Scientist: The target is a two-component system response regulator from a Thermoplasmatota archaeon, possibly a single domain: MKKIIAVDDELDLLFTIKKVIEYSNDDYKVTTIDSGKKLFQQLKKETPDLILLDIMMPVENGWEIHKKIKSTPEWSRIPIIFISSVVDDTSKRTAREMGDDYLEKPFTFDDLNTKIKNVLNKIK

The starting nanobody is: EVQLVESGGGLVQAGGSLRLSCAASGSISSISSAGWYRQAPGKQRVVVASILDYGATFYSNSVKGRFTISRDNAKNTVYLQMNSLKPEDTAVYYCWLFTSSDEDYWGQGTQVTVSS

Here is the predicted structure of the unmutated complex.
């Protein structure tokens, strides 16, 4: 069982992402979370194999969440894929410079699943 | 209890078109997002299309350019226009709705069969 957390303030997108990922592989389980506060509560209970993280969220943006995760030794090795509707080249470059992956909205379901599969195969 | 009813399936020749519809059997809150998945015998379920609150649409590569998801908010109805159908599109097609009240609904499915 591979455990994936998807974090985005758009609940309708989270619901779609969960279906797409779980339908692609019965061994994948997606937990959907709509805030940084709930994410950190979940991380204290259980460490996931992967986090899908929206950059543009209210209260605490994805960059600040990412920094907190990477500065916490227990969580610092959790791979992160950033997901955003923000299309400018600076945001894309910043995600890559932080050593994680980036997926721009709107994305195809195949691109989403390919990125997830590549990351999860790498951390076997 | 509210149920979703898919319609518009059937038998069609390759290259043909079908339009699927999905509507609730009762009163629901407004649609926030909706989508379609399909399952062929012995295959995994595959999400083929979704549409979000502000109209953003997402597709699988296998249907992109051939299928179009749309919705009629006044009727709380979601459609899937399927063009240039191929035998590999043969499956049971299921819809889902996610509402503004965070409720999710899904239907019993409609068979689509594409003959060569």
């Amino acid at each position: 069982m591979k455990k994936i957390i998807a974090v985005d303030d758009e609940l309708d997108l989270l619901f779609t992402i969960k279906k797409v990922i779980e339908y692609s592989n019965d061994d994948y389980k997606v937990t959907t979370i709509d805030s940084g506060k709930k994410l950190f509560q979940q991380l204290k209970k259980e460490t996931p194999d992967l986090i899908l993280l929206d950059i543009m969220m209210p209260v605490e943006n994805g960059w600040e969440i990412h920094k907190k995760i990477k500065s916490t030794p227990e969580w610092s090795r959790i791979p992160i894929i950033f997901i955003s509707s923000v299309v400018d080249d600076t945001s894309k470059r910043t995600a890559r410079e932080m050593g994680d992956d980036y997926l721009e909205k709107p994305f195809t379901f195949d691109d989403l699943n390919t990125k997830i599969k590549n990351v999860l195969n790498k951390i076997k | 209890e509210v149920q979703l009813v898919e319609s518009g399936g059937g038998l069609v020749q390759a290259g043909g078109s079908l339009r699927l519809s999905c509507a609730a059997s009762g009163s629901i809150s407004s649609i926030s997002s909706a989508g379609w998945y399909r399952q062929a015998p012995g295959k995994q379920r595959v999400v083929v299309a979704s549409i979000l609150d502000y109209g953003a649409t997402f597709y699988s590569n296998s249907v992109k350019g051939r299928f179009t998801i749309s919705r009629d908010n006044a009727k709380n109805t979601v459609y899937l226009q399927m063009n240039s159908l191929k035998p590999e599109d043969t499956a049971v097609y299921y819809c889902w709705l996610f509402t503004s009240s965070d409720e999710d609904y899904w239907g019993q499915g409609t068979q689509v069969t594409v003959s060569s």

How does it sit?

Colleague: All the structures and outcomes here are computed, and none is measured. Numbering runs sequentially along each chain, with no antibody scheme. The binder's CDR1 and CDR3 meet a target helix around D12 and F15, while CDR2 reaches from D12 and L13 across to P106, F107 and F109. Framework residues cover the target's K19, V20, Y23, T108 and D110.

Scientist: With that as the baseline, what does the binder change D53S do?

Colleague: It is expected to help, and is carried forward. Serine keeps the backbone hydrogen bond to the target's D12 and adds another to the same residue. Removing a negative charge beside that aspartate probably also eases repulsion.

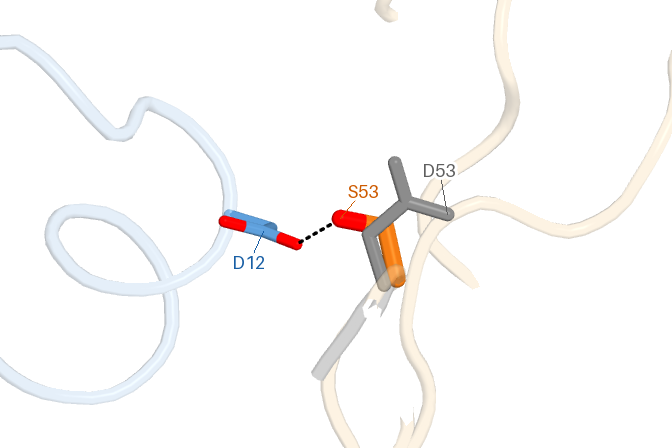
D53S beside target D12, with the old side chain gray, the new one orange and target residues blue. Throughout, dashed lines are the polar contacts of just the one model drawn; the text goes by what most predictions agree on, which may be fewer bonds.

Scientist: What about S32W/Y59T/F98W?

Colleague: That is expected to hurt badly. In the baseline, S32 grazes target D12, Y59 bonds backbone to backbone with target F109, and F98 rests against target L11, D12 and F15. The variant has no reliable placement. Two tryptophans may crowd the helix, but no single change can be blamed.

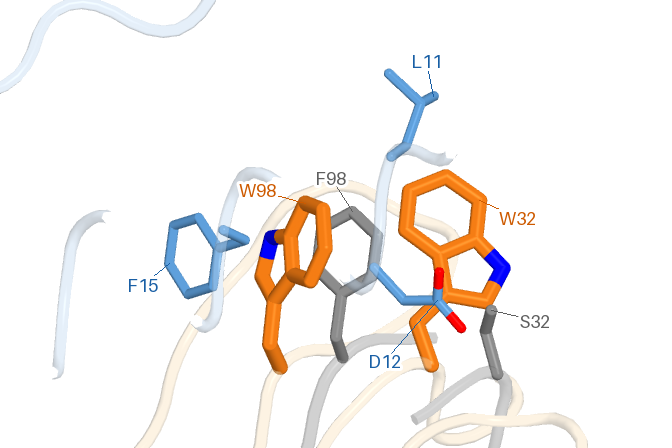
F98W and S32W with target L11, D12 and F15.

Scientist: And Y54R?

Colleague: This step is expected to help, so R54 stays. Both side chains only brush the target's E10, so contacts don't explain the gain. A positive charge may suit this acidic neighborhood.

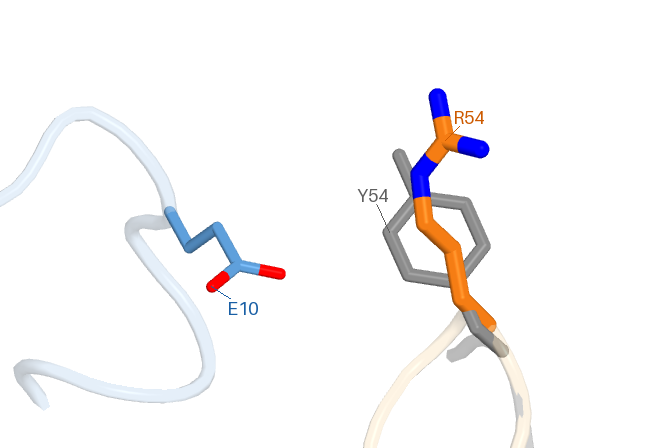
Y54R near target E10.

Scientist: How does F58Y fare?

Colleague: It is expected to help and joins the baseline. Either ring lies against the target's L13, P106, F107 and F109. Tyrosine preserves that hydrophobic fit, though no new contact accounts for the hydroxyl's benefit.

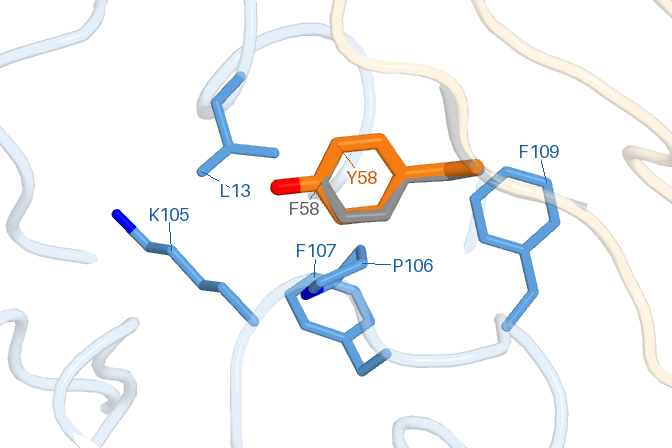
F58Y with target L13, P106, F107 and F109.

Scientist: What happens with L52H/S53A/Y58W?

Colleague: Together they are expected to hurt greatly, leaving no dependable pose. They alter L52's packing against target D12 and L13, remove the S53 hydroxyl beside D12, and enlarge the ring at 58. Any of these could be responsible.

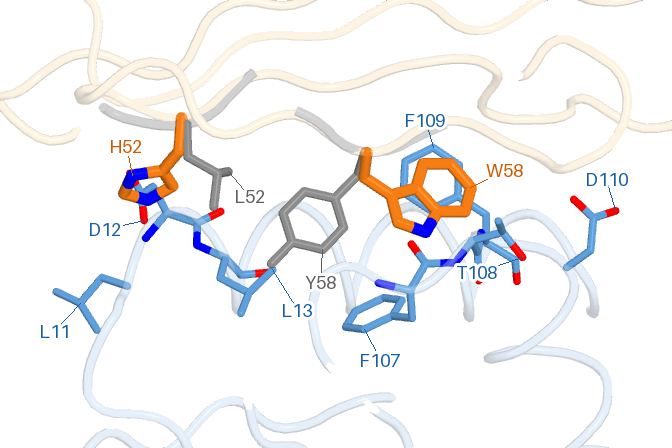
Y58W and L52H laid onto the earlier design's pose, near target D12, L13, F107 and F109.

Scientist: And S33P/Y58M?

Colleague: The pair is expected to hurt. Proline adds target F15 and T16 to serine's D12 contact, but methionine misses target P106. The binder's F98 also loses D12, and its D104 loses F15. The losses seem to outweigh the added packing.

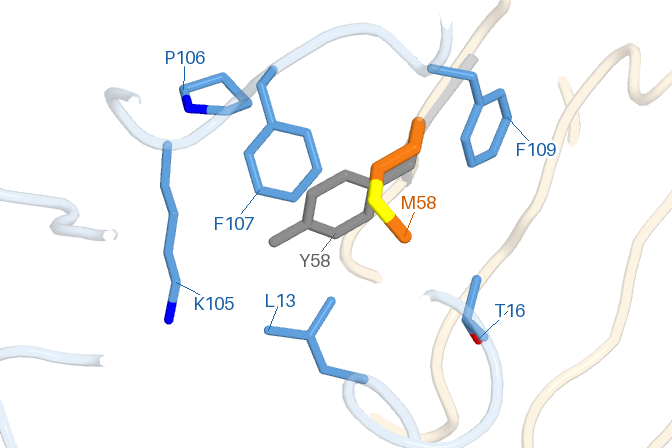
Y58M with target L13, P106, F107 and F109.

Scientist: What of S33R/S53K/Y58K?

Colleague: It is expected to hurt severely, and the binder cannot be placed with confidence. Positive charges might seem suited to the target's D12, but long side chains may not fit where two serines touch it. Lysine also replaces a ring on a hydrophobic patch.

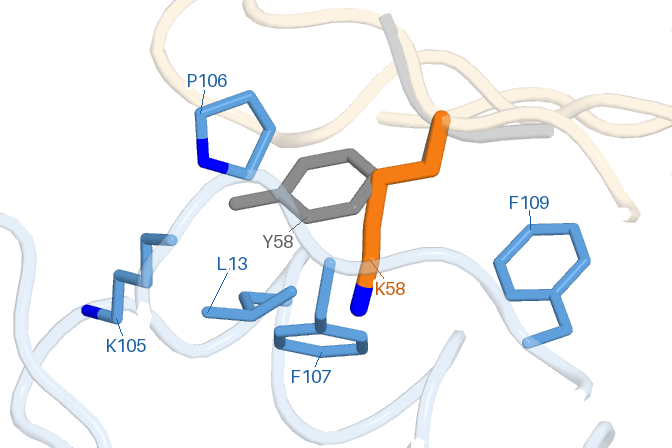
Y58K laid onto the earlier design's pose, with target L13, P106, F107 and F109.

Scientist: What does S50P do?

Colleague: This change alone is expected to hurt a great deal. S50 hydrogen-bonds to the target's T16, and with proline no trustworthy pose emerges. Proline lacks the hydroxyl and may also distort the binder's strand.

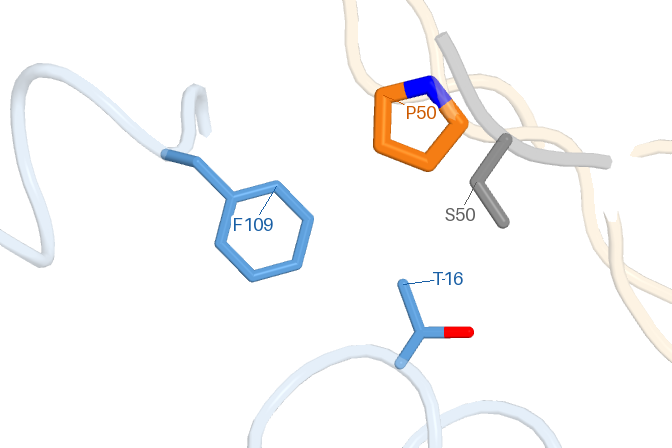
S50P with target T16 and F109.

Scientist: How about S33V/F98R/D104E?

Colleague: That combination is expected to help, and all three are kept. Valine retains target D12 and adds F15, while binder S50 gains packing against T16. R98 and E104 both stay on F15, although 98 gives up packing on D12 and 104 loses a salt bridge to target K19 in this pose. Better coverage of the helix is plausible, but this step cannot divide the credit.

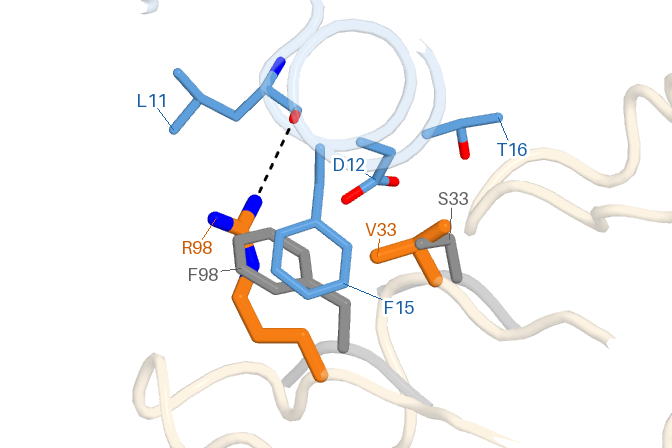
F98R and S33V with target L11, D12, F15 and T16.

Scientist: And Y58R?

Colleague: Arginine there is expected to hurt badly. Tyrosine's contacts with target L13, P106, F107 and F109 give way to an uncertain pose, probably because this greasy patch accommodates a charge poorly.

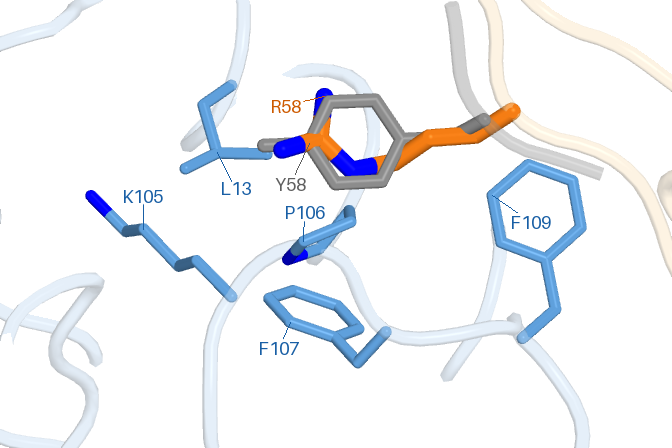
Y58R with target L13, P106, F107 and F109.

Scientist: What comes of Y58G/Y59I?

Colleague: It is expected to hurt greatly. I59 keeps the backbone bond to target F109, which needs no particular side chain, but G58 hardly reaches that residue and leaves the rest of the patch. Binder S50 also loses target T16, and L52 loses L13. The missing ring is the likelier cause, though it isn't isolated.

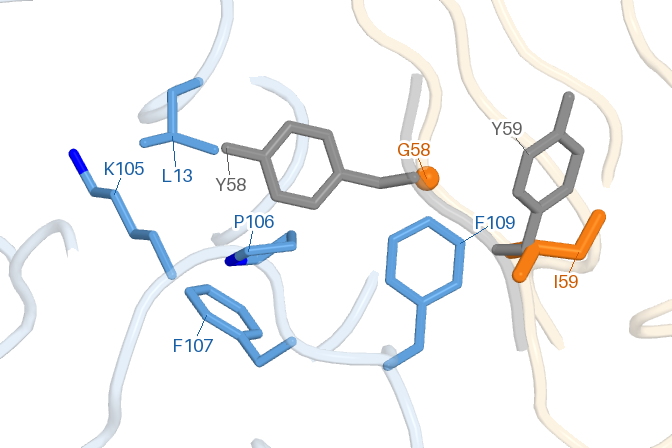
Y58G and Y59I with target L13, P106, F107 and F109.

Scientist: What about W96F?

Colleague: It is expected to make little difference, so the baseline keeps W96. Phenylalanine holds the target's F15 and K19 while dropping T16, which suggests that tryptophan's extra reach adds little.

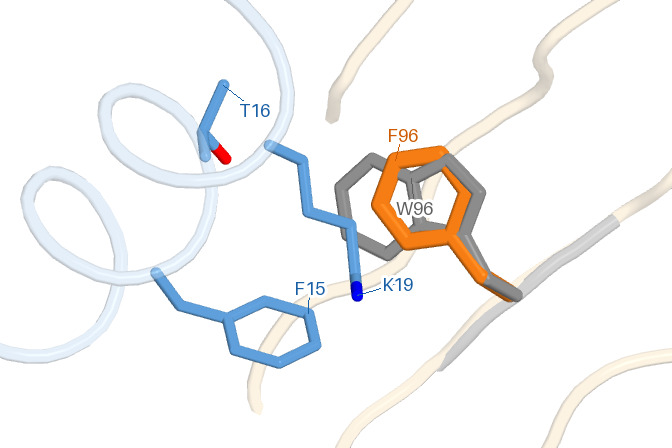
W96F with target F15, T16 and K19.

Scientist: And Y58H?

Colleague: Histidine is expected to hurt severely. It retains target F107 and F109 but misses L13 and P106, and binder S50 loses its hydrogen bond to T16. A smaller, more polar ring apparently cannot span the patch.

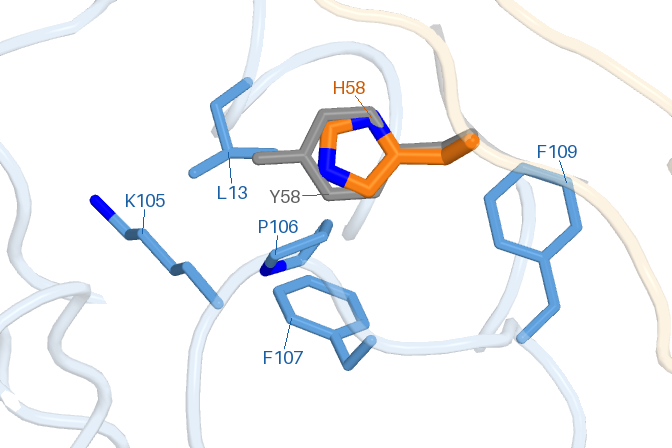
Y58H with target L13, P106, F107 and F109.

Scientist: How does S32N/L52R/W96L come out?

Colleague: Those changes are expected to hurt badly, with no credible placement. In the baseline, S32 hydrogen-bonds to target D12, L52 lies on D12 and L13, and W96 covers F15, T16 and K19. Arginine against hydrophobic L13 is one suspect, but the effects cannot be separated.

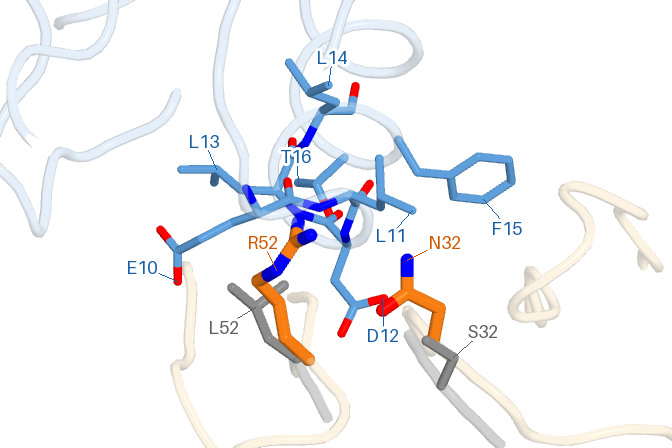
L52R and S32N laid onto the earlier design's pose, along target residues E10 through T16.

Scientist: What does Y58I do?

Colleague: It is expected to hurt a great deal. Of tyrosine's partners on the target, only F109 remains. Being hydrophobic seems insufficient, as a short, branched side chain lacks the ring's reach and flat face.

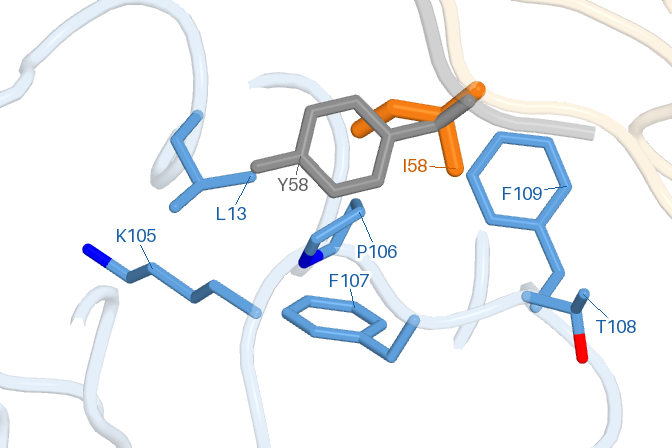
Y58I with target L13, P106, F107 and F109.

Scientist: And S50Q?

Colleague: This step is expected to hurt greatly. Glutamine still hydrogen-bonds to target T16, but its packing moves from T16 to F109. Binder S32 loses its bond to D12, V33 loses F15, and W106 replaces V47 against target Y23. The longer side chain may push the binder out of register.

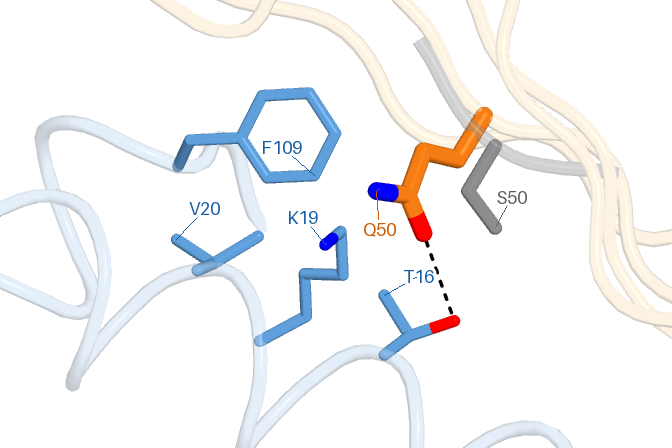
S50Q with target T16, K19, V20 and F109.

Scientist: What about W96D/D102Q?

Colleague: The pair is expected to help and enters the baseline. Tryptophan covers target F15, T16 and K19, whereas aspartate only skims F15 and K19. Position 102 has no lasting contact either way. The framework engages differently: Y37 gains target K19, Q44 hydrogen-bonds to D26, and W106 takes over from V47 on Y23. Less bulk may let it settle, and an acid may suit nearby K19, but neither change is tested alone.

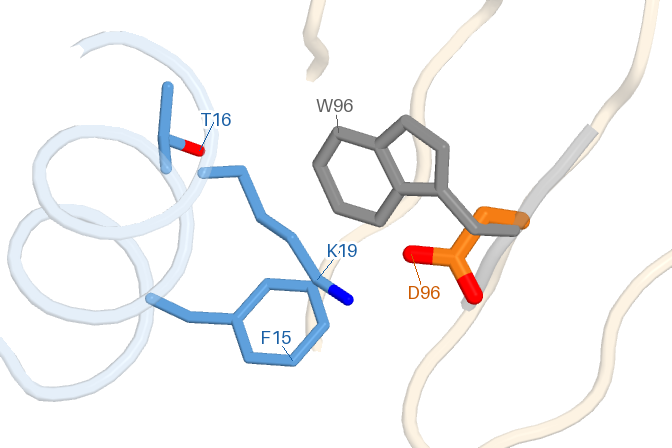
W96D with target F15, T16 and K19.

Scientist: What happens with V33S?

Colleague: Restoring serine is expected to hurt, so valine stays. Serine touches target D12 but not F15. Binder S50 also loses its packing on T16, and R98 loses a hydrogen bond that the baseline makes to the target's L11 backbone. This isolates a benefit of valine, probably its small hydrophobic surface against F15.

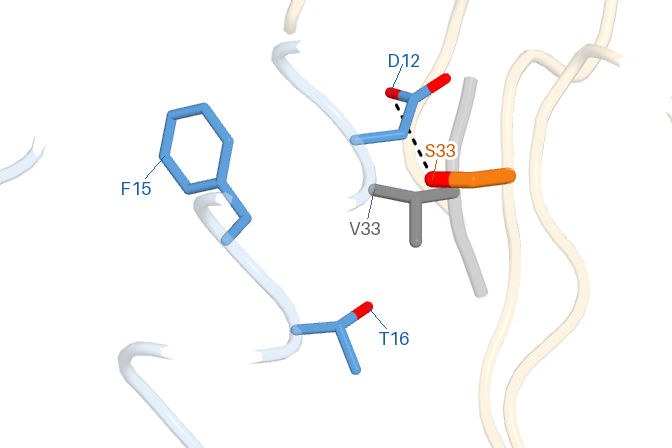
V33S with target D12, F15 and T16.

Scientist: And Y58K by itself?

Colleague: It is expected to hurt severely. Without the ring against target L13, P106, F107 and F109, no convincing pose remains. As with arginine, a flexible, charged side chain seems a poor match.

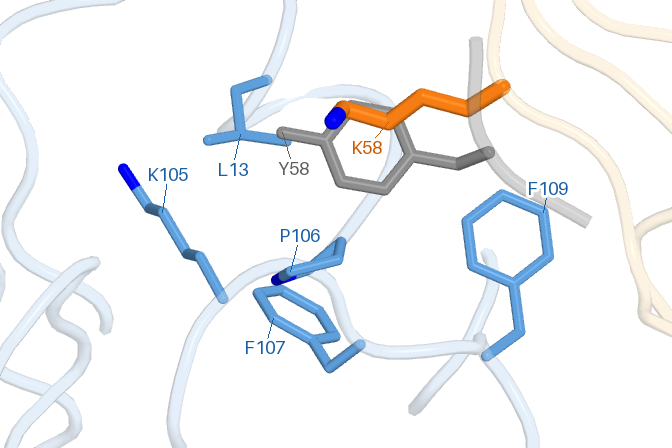
Y58K with target L13, P106, F107 and F109.

Scientist: Which design is best overall?

Colleague: The one carrying S33V/D53S/Y54R/F58Y/W96D/F98R/D102Q/D104E, which is predicted to be far better than the start and has a confidently modelled interface: EVQLVESGGGLVQAGGSLRLSCAASGSISSISVAGWYRQAPGKQRVVVASILSRGATYYSNSVKGRFTISRDNAKNTVYLQMNSLKPEDTAVYYCDLRTSSQEEYWGQGTQVTVSS

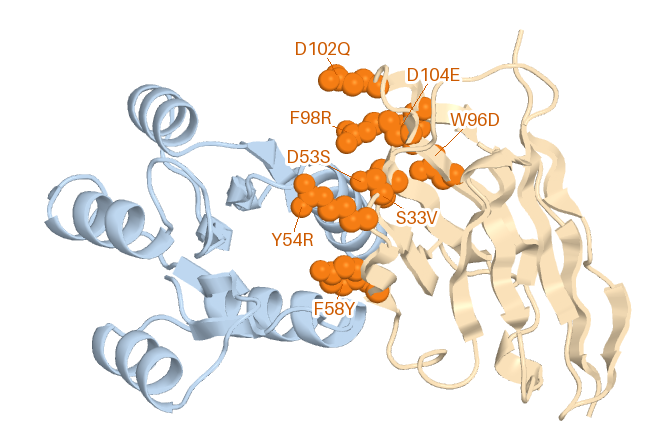
The final complex, with the target pale blue, the binder pale orange and side chains that differ from the start as orange spheres.

Scientist: So what does this target want from a binder?

Colleague: The predictions favor a broad aromatic ring at binder position 58, tyrosine ahead of phenylalanine, spanning the target's L13, P106, F107 and F109. Beside it, L52 covers target L13, Y59 pairs with F109's backbone, and N61 bonds to T108 and D110.

Along the target helix, they favor small side chains: serines at 32 and 53 bonding to D12, serine at 50 bonding to T16, and valine at 33 against F15. Complementary charges surround these. In the final model, R98 forms a salt bridge with target D12 and E104 with K19, both also touching F15, while R54 is favored near E10. Framework Y37, R45 and W106 meet target Y23, and position 96 need not be aromatic.

The predictions argue against positive charge or shorter reach at 58, and against proline or glutamine at 50. Bulky replacements at 32, 33 and 53 and polar ones at 52 also look risky, although that evidence comes only from combined changes.